The target is a polyketide cyclase from Rothia, or possibly one domain of it.

Target sequence: MTTAQIKFLETDPAMISAETTLRAAASDVYALIADPARHTELDGGGSVRGLISGDTPELREGDTFTEKMFLGIPYRMSPTVVRAEKNQILSWRMPADHYWTWEIADNHDGTVTVRETWDASEAKIFGFIPAVPVFRTVGAFARNRRNIALSLAKLHRTFEG

Starting minibinder: MFKGLFEIQEALIQAVDRAYDEGSLSEELSDEDLEAIQLFFAQAYARLDELLERVDPDDREEILEFRRRMRRSNDRMFELIEARRRR

Predicted starting complex, target first:
């Protein structure tokens, strides 16, 4: 059993990005991420609780899906896919204009490097109030940093298991 | 340390309570605006849970009371959103 190695990258202070390398095919990792019904298998933090709408085996640009969420109280999130490059990149925009991006790089040796990025640098409440100070006050940066690491570790359990 | 969090929570609760007393959400708020508000509400709630582990006993009941108010306000927010979607 190999110990998961999660590496955080140096980024803009309003972004958190980390990556890991695992024994998997790029197409298998992409298929997991692109299927919103499987996000409960992907989410290491446990906040995603199921798919309400937008069911598809493969998300494409412009697709919207709605997830049932929980952080001690229930809520819903309806992301919209802004970039989908099969087996390489999948990115979606959250309400308030913060972004989640998954990147998959095939190393051509039986491994892939998978990167997960949360980007709040342009996040706005009601389209004009900068959201970063609110995210910091409510602890979202520390929480998302932890959840990114947990999700990448969960990929190792799923594919190297 | 608690001031900014309590101010955010109090503002969210008061906005929801005002809309609830009026019976509807502002028409100027989009569905995405409402989802963003719910996210920040949930993030603030999660922050309170984290603080409960470090707070002095004298302050604990105040945090627990905010938690109760947040749950009630979240229930009201869901009622308003559902009523709006049925219109």
């Amino acid at each position: 059993m190999t110990t998961a190695q999660i590496k955080f990258l140096e980024t803009d202070p309003a972004m958190i990005s980390a990556e890991t390398t695992l024994r998997a095919a790029a197409s298998d990792v992409y298929a997991l991420i692109a299927d919103p019904a499987r996000h409960t298998e992907l989410d290491g933090g446990g906040s995603v609780r199921g798919l309400i709408s937008g069911d598809t085996p493969e998300l494409r640009e412009g697709d919207t899906f709605t997830e049932k969420m929980f952080l001690g109280i229930p809520y819903r999130m309806s992301p919209t896919v802004v970039r989908a490059e099969k087996n390489q990149i999948l990115s979606w925009r959250m309400p308030a204009d913060h972004y989640w991006t998954w990147e998959i790089a095939d190393n051509h040796d039986g491994t892939v490097t998978v990167r997960e990025t949360w980007d709040a640098s342009e996040a706005k409440i009601f389209g004009f109030i900068p959201a970063v100070p609110v995210f910091r006050t409510v602890g979202a940066f520390a929480r998302n940093r932890r959840n990114i690491a947990l999700s990448l570790a969960k990929l190792h359990r799923t594919f190297e298991g | 340390m608690f001031k900014g969090l309590f101010e955010i929570q109090e503002a969210l609760i008061q906005a929801v309570d005002r809309a609830y007393d009026e019976g509807s959400l502002s028409e100027e708020l989009s569905d995405e605006d409402l989802e963003a508000i719910q996210l920040f509400f949930a993030q603030a709630y999660a922050r309170l849970d984290e603080l409960l582990e470090r707070v002095d006993p004298d302050d604990r009941e105040e945090i627990l009371e905010f938690r109760r108010r947040m749950r009630r306000s979240n229930d009201r927010m869901f009622e308003l959103i559902e009523a709006r979607r049925r219109r």

All structures and effects on binding here are a model's predictions, presumably reasonable guesses, and none has been measured.

## Mutant 1: Ala15Leu

Ala15, in the binder's first helix, makes no consistent contact with the target. With Ala15Leu in place, predicted binding is about the same as for the baseline, which is the starting design.

The leucine only grazes the target's Phe126, probably burying too little surface to matter. Elsewhere, binder Ile8 and Glu35 reach target Val134 and Arg76, respectively, while binder Glu82 loses its salt bridge to Arg76. Ala15 stays.

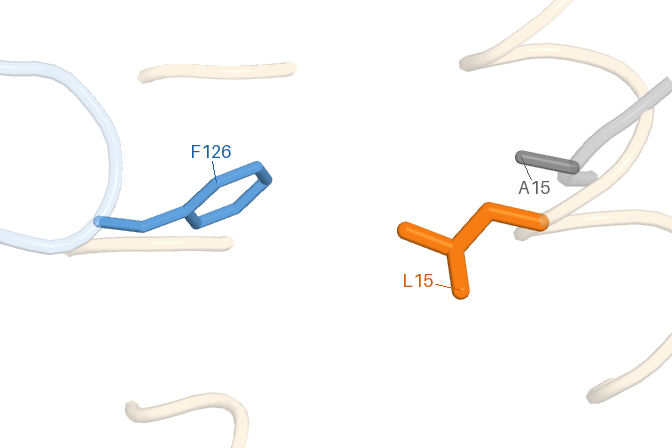
Ala15Leu beside target Phe126, with the old side chain in gray, the new one in orange and the target in blue. Only one of the repeated predictions is pictured each time, with dashes for its possible hydrogen bonds; a bond that most other predictions lack is treated as absent in the text.

## Mutant 2: Arg71Gly

Arg71, in the binder's third helix, brushes the target's loop residues Gly72 and Ile73. The computed outcome of Arg71Gly is a complex of essentially unchanged stability.

Glycine makes no lasting contact, and binder Ala42 slips off target Ile73. Since the whole side chain can go without apparent cost, the arginine's light touch probably contributes little. The baseline is unchanged.

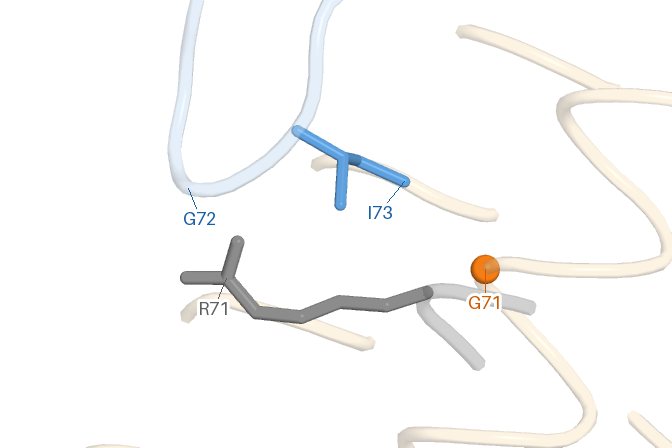
Arg71Gly near target Gly72 and Ile73.

## Mutant 3: Gln43Pro

Gln43 sits midway along the binder's second helix, resting against target Leu71 and Val138 and hydrogen bonding to target Arg143. Following Gln43Pro, predicted binding is sharply reduced.

Proline still touches Leu71 and Val138, but the hydrogen bond is gone. The neighbors shift too: binder Leu39 trades target Tyr75 for His98, and binder Gln38 and Ala44 find new contacts. Proline lacks the backbone NH that a helix needs, so the likely cost is a distorted binding helix on top of the lost polar contact. The mutation is dropped.

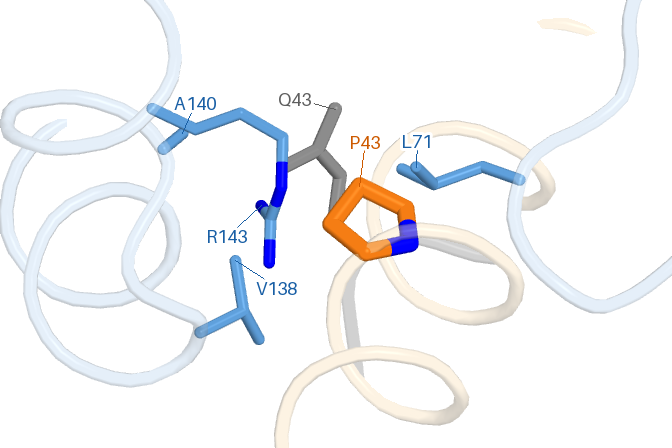
Gln43Pro among target Leu71, Val138, Ala140 and Arg143.

## Mutant 4: Ile8Met

Ile8, in the binder's first helix, lies against Thr137 on a target helix. The prediction for Ile8Met is that binding stays flat.

Methionine settles on target Val134 instead, roughly one helical turn away. This looks like an even exchange of one modest nonpolar contact for another, and Ile8 is retained.

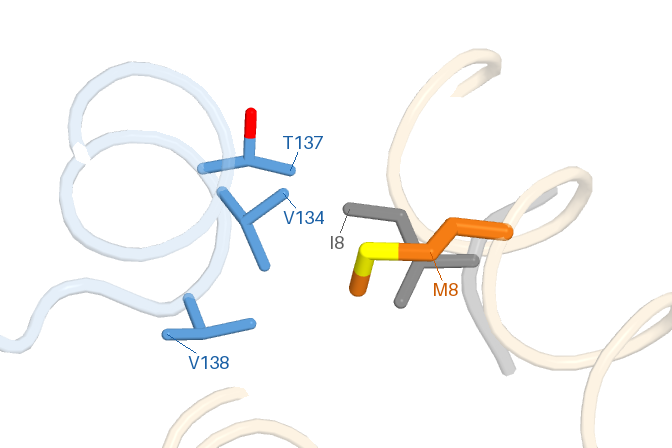
Ile8Met with target Val134, Thr137 and Val138.

## Mutant 5: Phe40Leu

Phe40, in the binder's second helix, meets a hydrophobic patch formed by target Ile125, Val134 and Phe135. Set against the baseline, Phe40Leu is modelled as equivalent.

Leucine reaches the same residues, while binder Ile8 gains target Val134 and binder Ala42 loses target Ile73. The patch apparently has no special need for an aromatic ring. With nothing gained overall, the baseline stands.

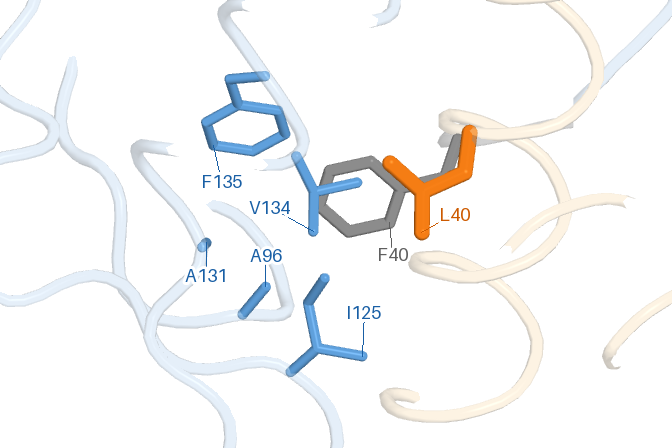
Phe40Leu facing target Ile125, Val134 and Phe135.

## Mutant 6: Phe78Val

Phe78, in the binder's third helix, leans on Pro74 and Tyr75 of a target strand. Relative to the baseline, Phe78Val seems to leave predicted complex formation unaffected.

Valine is too short to keep those contacts, and nothing replaces them. A ring against proline and tyrosine looks valuable, but this one seems to carry little of the load. The mutation is not kept.

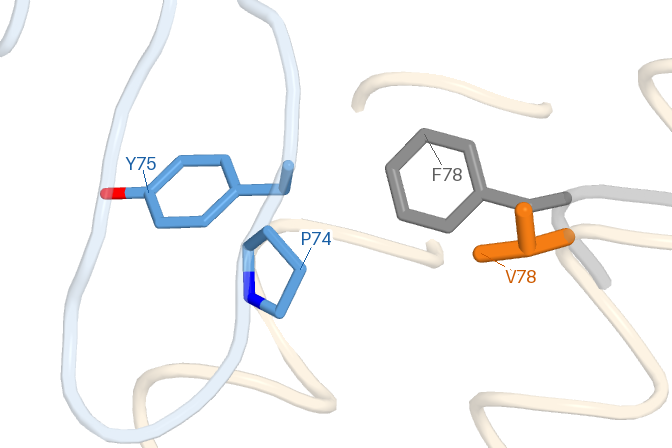
Phe78Val opposite target Pro74 and Tyr75.

## Mutant 7: Arg71Asn

This mutant returns to binder Arg71 and its glancing contact with target Gly72 and Ile73. With Arg71Asn in place, binding is predicted to be weaker than for the baseline.

Asparagine makes no stable contact, but neither did glycine, so losing the arginine cannot be the whole explanation. The difference may lie farther along the third helix, where binder Asn74 loses its hydrogen bond to the backbone of target Pro74, Phe78 leaves target Tyr75, and Glu82 loses its salt bridge to target Arg76. Perhaps the helix sits less well, though the contacts do not show why asparagine should cause that. Arg71 stays.

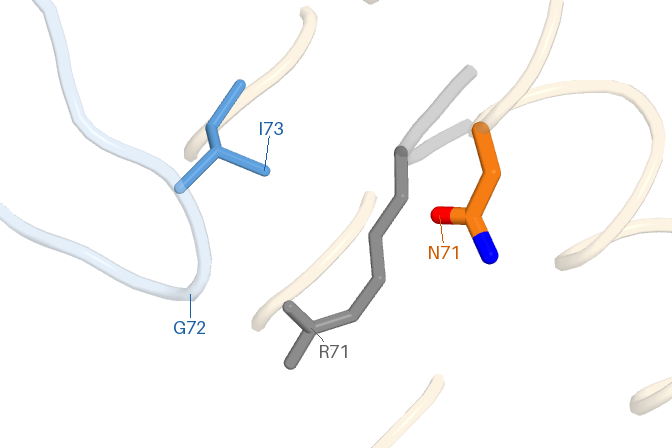
Arg71Asn near target Gly72 and Ile73.

## Mutant 8: Ala46Phe

Ala46, in the binder's second helix, just reaches target Leu71 and Arg143. The modelled outcome of Ala46Phe leaves the stability of the complex where it was.

The ring makes fuller contact with both residues, and binder Ile8 picks up target Val134. There is evidently room for bulk here, but the contacts do not explain why filling it brings no benefit. Alanine is retained.

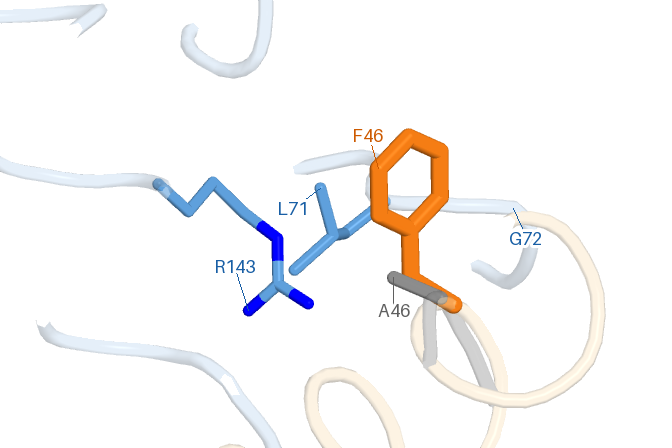
Ala46Phe with target Leu71, Gly72 and Arg143.

## Mutant 9: Phe40Val

Binder Phe40, which covers target Ile125, Val134 and Phe135, now becomes valine. Following Phe40Val, predicted binding is enhanced.

Valine keeps only Val134. Binder Leu39 also loses target Phe135, and Ala42 loses target Ile73. In return, binder Leu12 reaches target Phe126, Ile8 reaches Val134, and Glu35 reaches Arg76. The last two also appeared in neutral mutants, so they are unlikely to explain the gain alone.

One reading is that a shorter side chain lets the binder settle more comfortably, with its first helix closer to the target. Leucine, which still spanned the whole patch, may not have been small enough. Phe40Val becomes the baseline.

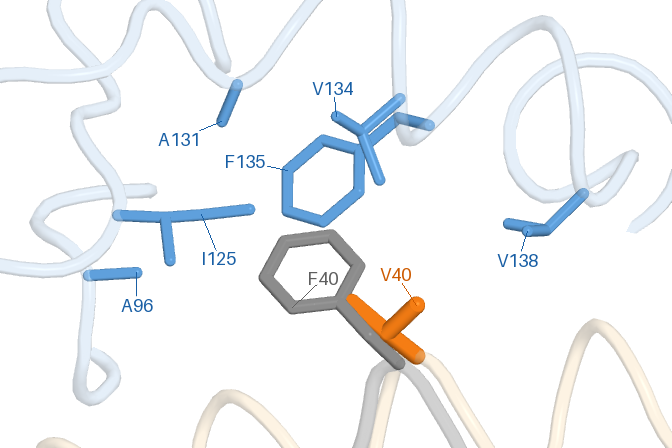
Phe40Val with surrounding target residues, including Ile125, Val134, Phe135 and Val138.

## Mutant 10: Ile8Lys

In the new baseline, binder Ile8 touches both Val134 and Thr137 of the target. For Ile8Lys, the computed call is that binding is flat.

Lysine only skims Thr137. Elsewhere, binder Glu35 forms a salt bridge with target Arg76, and binder Ile81 comes against the same arginine. These may offset the loss, but with methionine also neutral, position 8 is probably just a tolerant edge of the interface. Isoleucine stays.

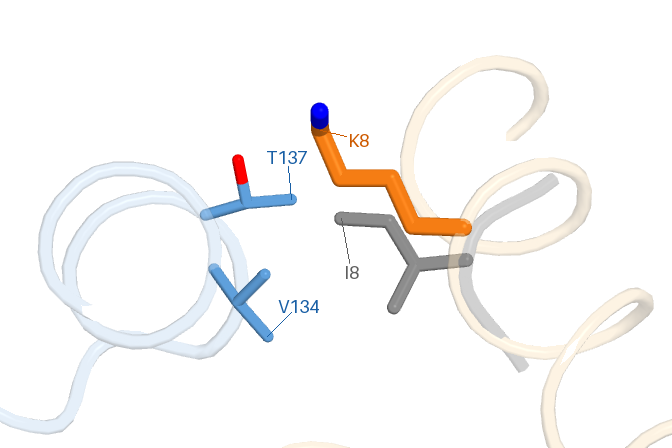
Ile8Lys beside target Val134 and Thr137.

## Mutant 11: Glu35Asp

Glu35, early in the binder's second helix, lies along target Arg76, Met77, Ser78 and Pro95, and hydrogen bonds to both the backbone and the side chain of Ser78. Compared with the baseline, Glu35Asp is predicted to bind far worse.

Aspartate holds on to Pro95 alone, and the hydrogen bonds disappear. Binder Leu12 also leaves target Phe126, although Leu39 regains target Phe135. The charge is the same, so the likely issue is reach: hydrogen bonds demand close geometry, and a side chain one methylene shorter cannot bring its carboxylate to Ser78. Glu35 is kept.

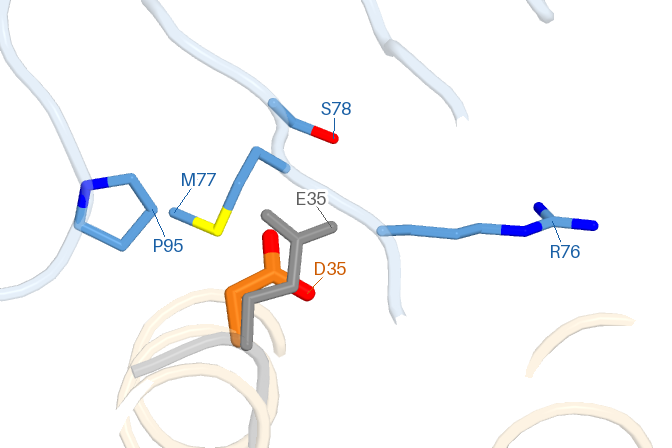
Glu35Asp with target Arg76, Met77, Ser78 and Pro95.

## Mutant 12: Leu12Lys

Leu12, in the binder's first helix, rests on the target's loop residue Phe126. Relative to the baseline, Leu12Lys appears in the model neither to favor nor to disfavor the complex.

Lysine moves to target Ile125, presumably using the nonpolar part of its side chain. Around target Arg76, binder Glu35 gains a salt bridge, Ile81 makes contact, and the like-charged Arg85 moves away. Unless these changes mask a loss, the contact between Leu12 and Phe126 is dispensable, which cautions against crediting it alone for the gain from Val40. The baseline holds.

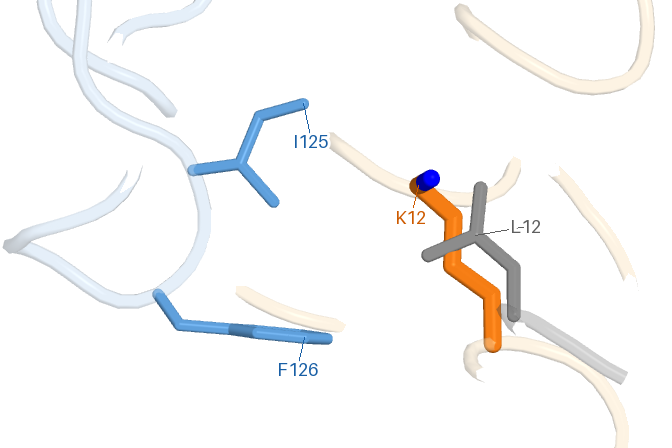
Leu12Lys next to target Ile125 and Phe126.

## Mutant 13: Glu32Asp

Glu32, near the start of the binder's second helix, forms a salt bridge with target Arg93 and sits against target Pro95. With Glu32Asp in place, modelled binding is weaker than for the baseline.

Aspartate keeps both interactions and even adds a hydrogen bond to the backbone of target Ala96. The losses are elsewhere: binder Leu12, Glu35 and Phe78 part from target Phe126, Arg76 and Tyr75, respectively. Holding the salt bridge with a shorter side chain may pull the binder slightly out of position, loosening contacts on all three helices. The mutation is dropped.

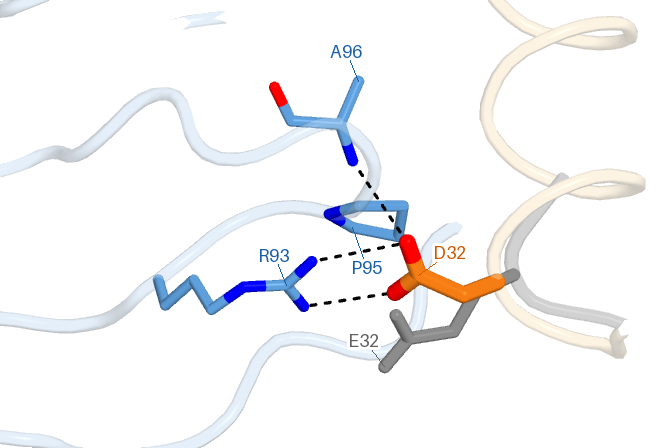
Glu32Asp with target Arg93, Pro95 and Ala96.

## Mutant 14: Gln43Tyr

In the current baseline, binder Gln43 touches target Val138 and Ala140 and hydrogen bonds to target Arg143. Gln43Tyr is predicted to stabilize the complex.

Tyrosine keeps Val138 and Ala140, extends to target Leu71, lies against Arg143, and hydrogen bonds to target Asn144 instead. Binder Glu35 gains the salt bridge to target Arg76 and Ile81 touches that arginine, while binder Leu5 loses Val138.

The changes at Arg76 also occurred in neutral mutants, so the tyrosine itself is the likelier source of the gain. Its ring suits the nonpolar surroundings, its hydroxyl offers a polar tip, and unlike proline it fits a regular helix. Gln43Tyr joins Phe40Val in the baseline.

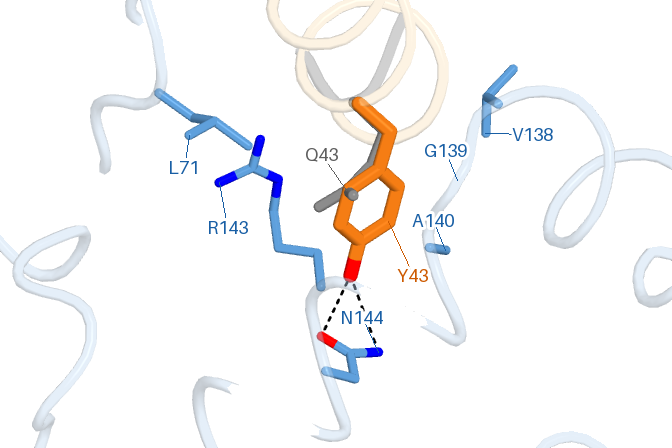
Gln43Tyr among target Leu71, Val138, Ala140, Arg143 and Asn144.

## Mutant 15: Glu61Arg

Glu61, in the binder's third helix, has no persistent contact with the target. Following Glu61Arg, predicted binding is unaltered.

Arginine finds no partner on the target either, and the charge reversal is probably too far from the interface to be felt. Glu61 stays.

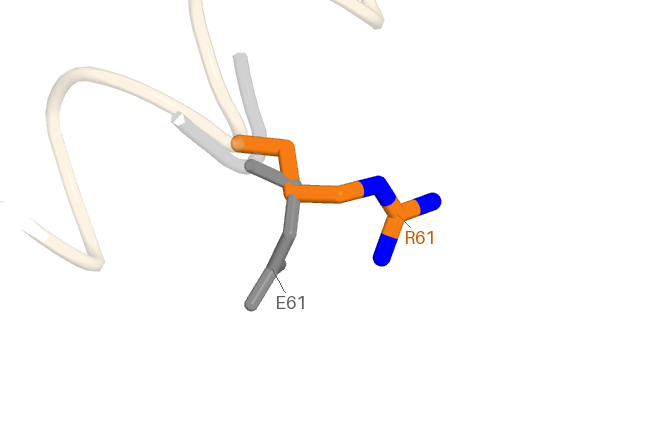
Glu61Arg, with no target residue close enough to be drawn.

## Mutant 16: Asp49Glu

Asp49 lies in the binder's second helix but does not engage the target. The prediction for Asp49Glu is that binding is flat.

The longer glutamate still makes no contact. The difference in length that mattered at binder positions 32 and 35 seems irrelevant where there is no partner to reach. Asp49 is retained.

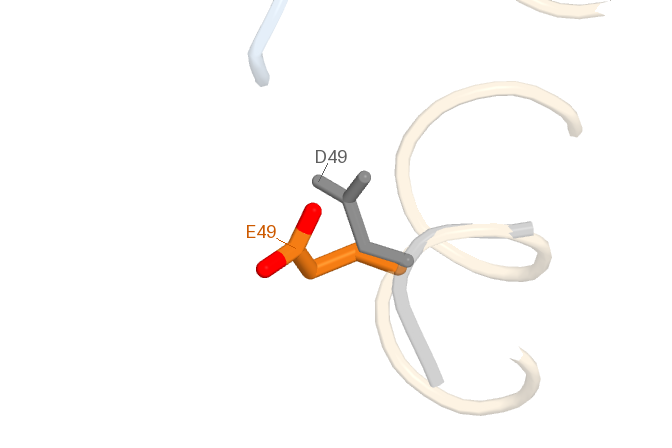
Asp49Glu, with no target residue near enough to appear.

## The best design and what the target wants

The best design is Phe40Val+Gln43Tyr, which is predicted to bind far better than the starting minibinder, with a confidently modelled interface.

Final sequence: MFKGLFEIQEALIQAVDRAYDEGSLSEELSDEDLEAIQLVFAYAYARLDELLERVDPDDREEILEFRRRMRRSNDRMFELIEARRRR

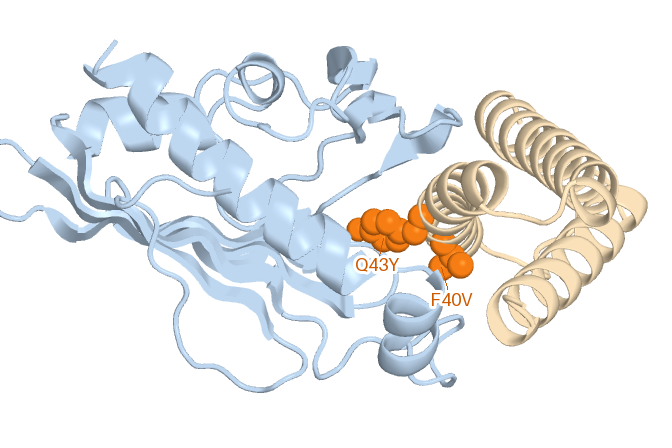
The final complex, with the target in pale blue, the binder in pale orange and the mutated side chains, Val40 and Tyr43, as orange spheres.

The predictions favor an interface carried by the binder's second helix. Near its start, they favor full-length glutamates: at position 35 to hydrogen bond with target Ser78 and pair with Arg76, and at position 32 to pair with target Arg93. At position 40 they prefer a small hydrophobic residue, valine, against target Val134. At position 43 they prefer tyrosine, with its ring among target Leu71, Val138, Ala140 and Arg143 and a hydrogen bond to Asn144.

Other contacts persist but were never tested directly. Binder Leu29, Asp33 and Ile37 meet target Phe126, Gln38 and Leu39 meet Tyr75, Glu50 pairs with Arg143, and Asn74 hydrogen bonds to the backbone of Pro74. Binder positions 8, 12, 15, 46, 49, 61 and 78 tolerate the substitutions tried, with no predicted gain.

The predictions argue most strongly against proline at binder position 43 and aspartate at 35, and also against aspartate at 32 and asparagine at 71. Overall, they favor side chains of the right length and shape along the second helix over simply adding contacts.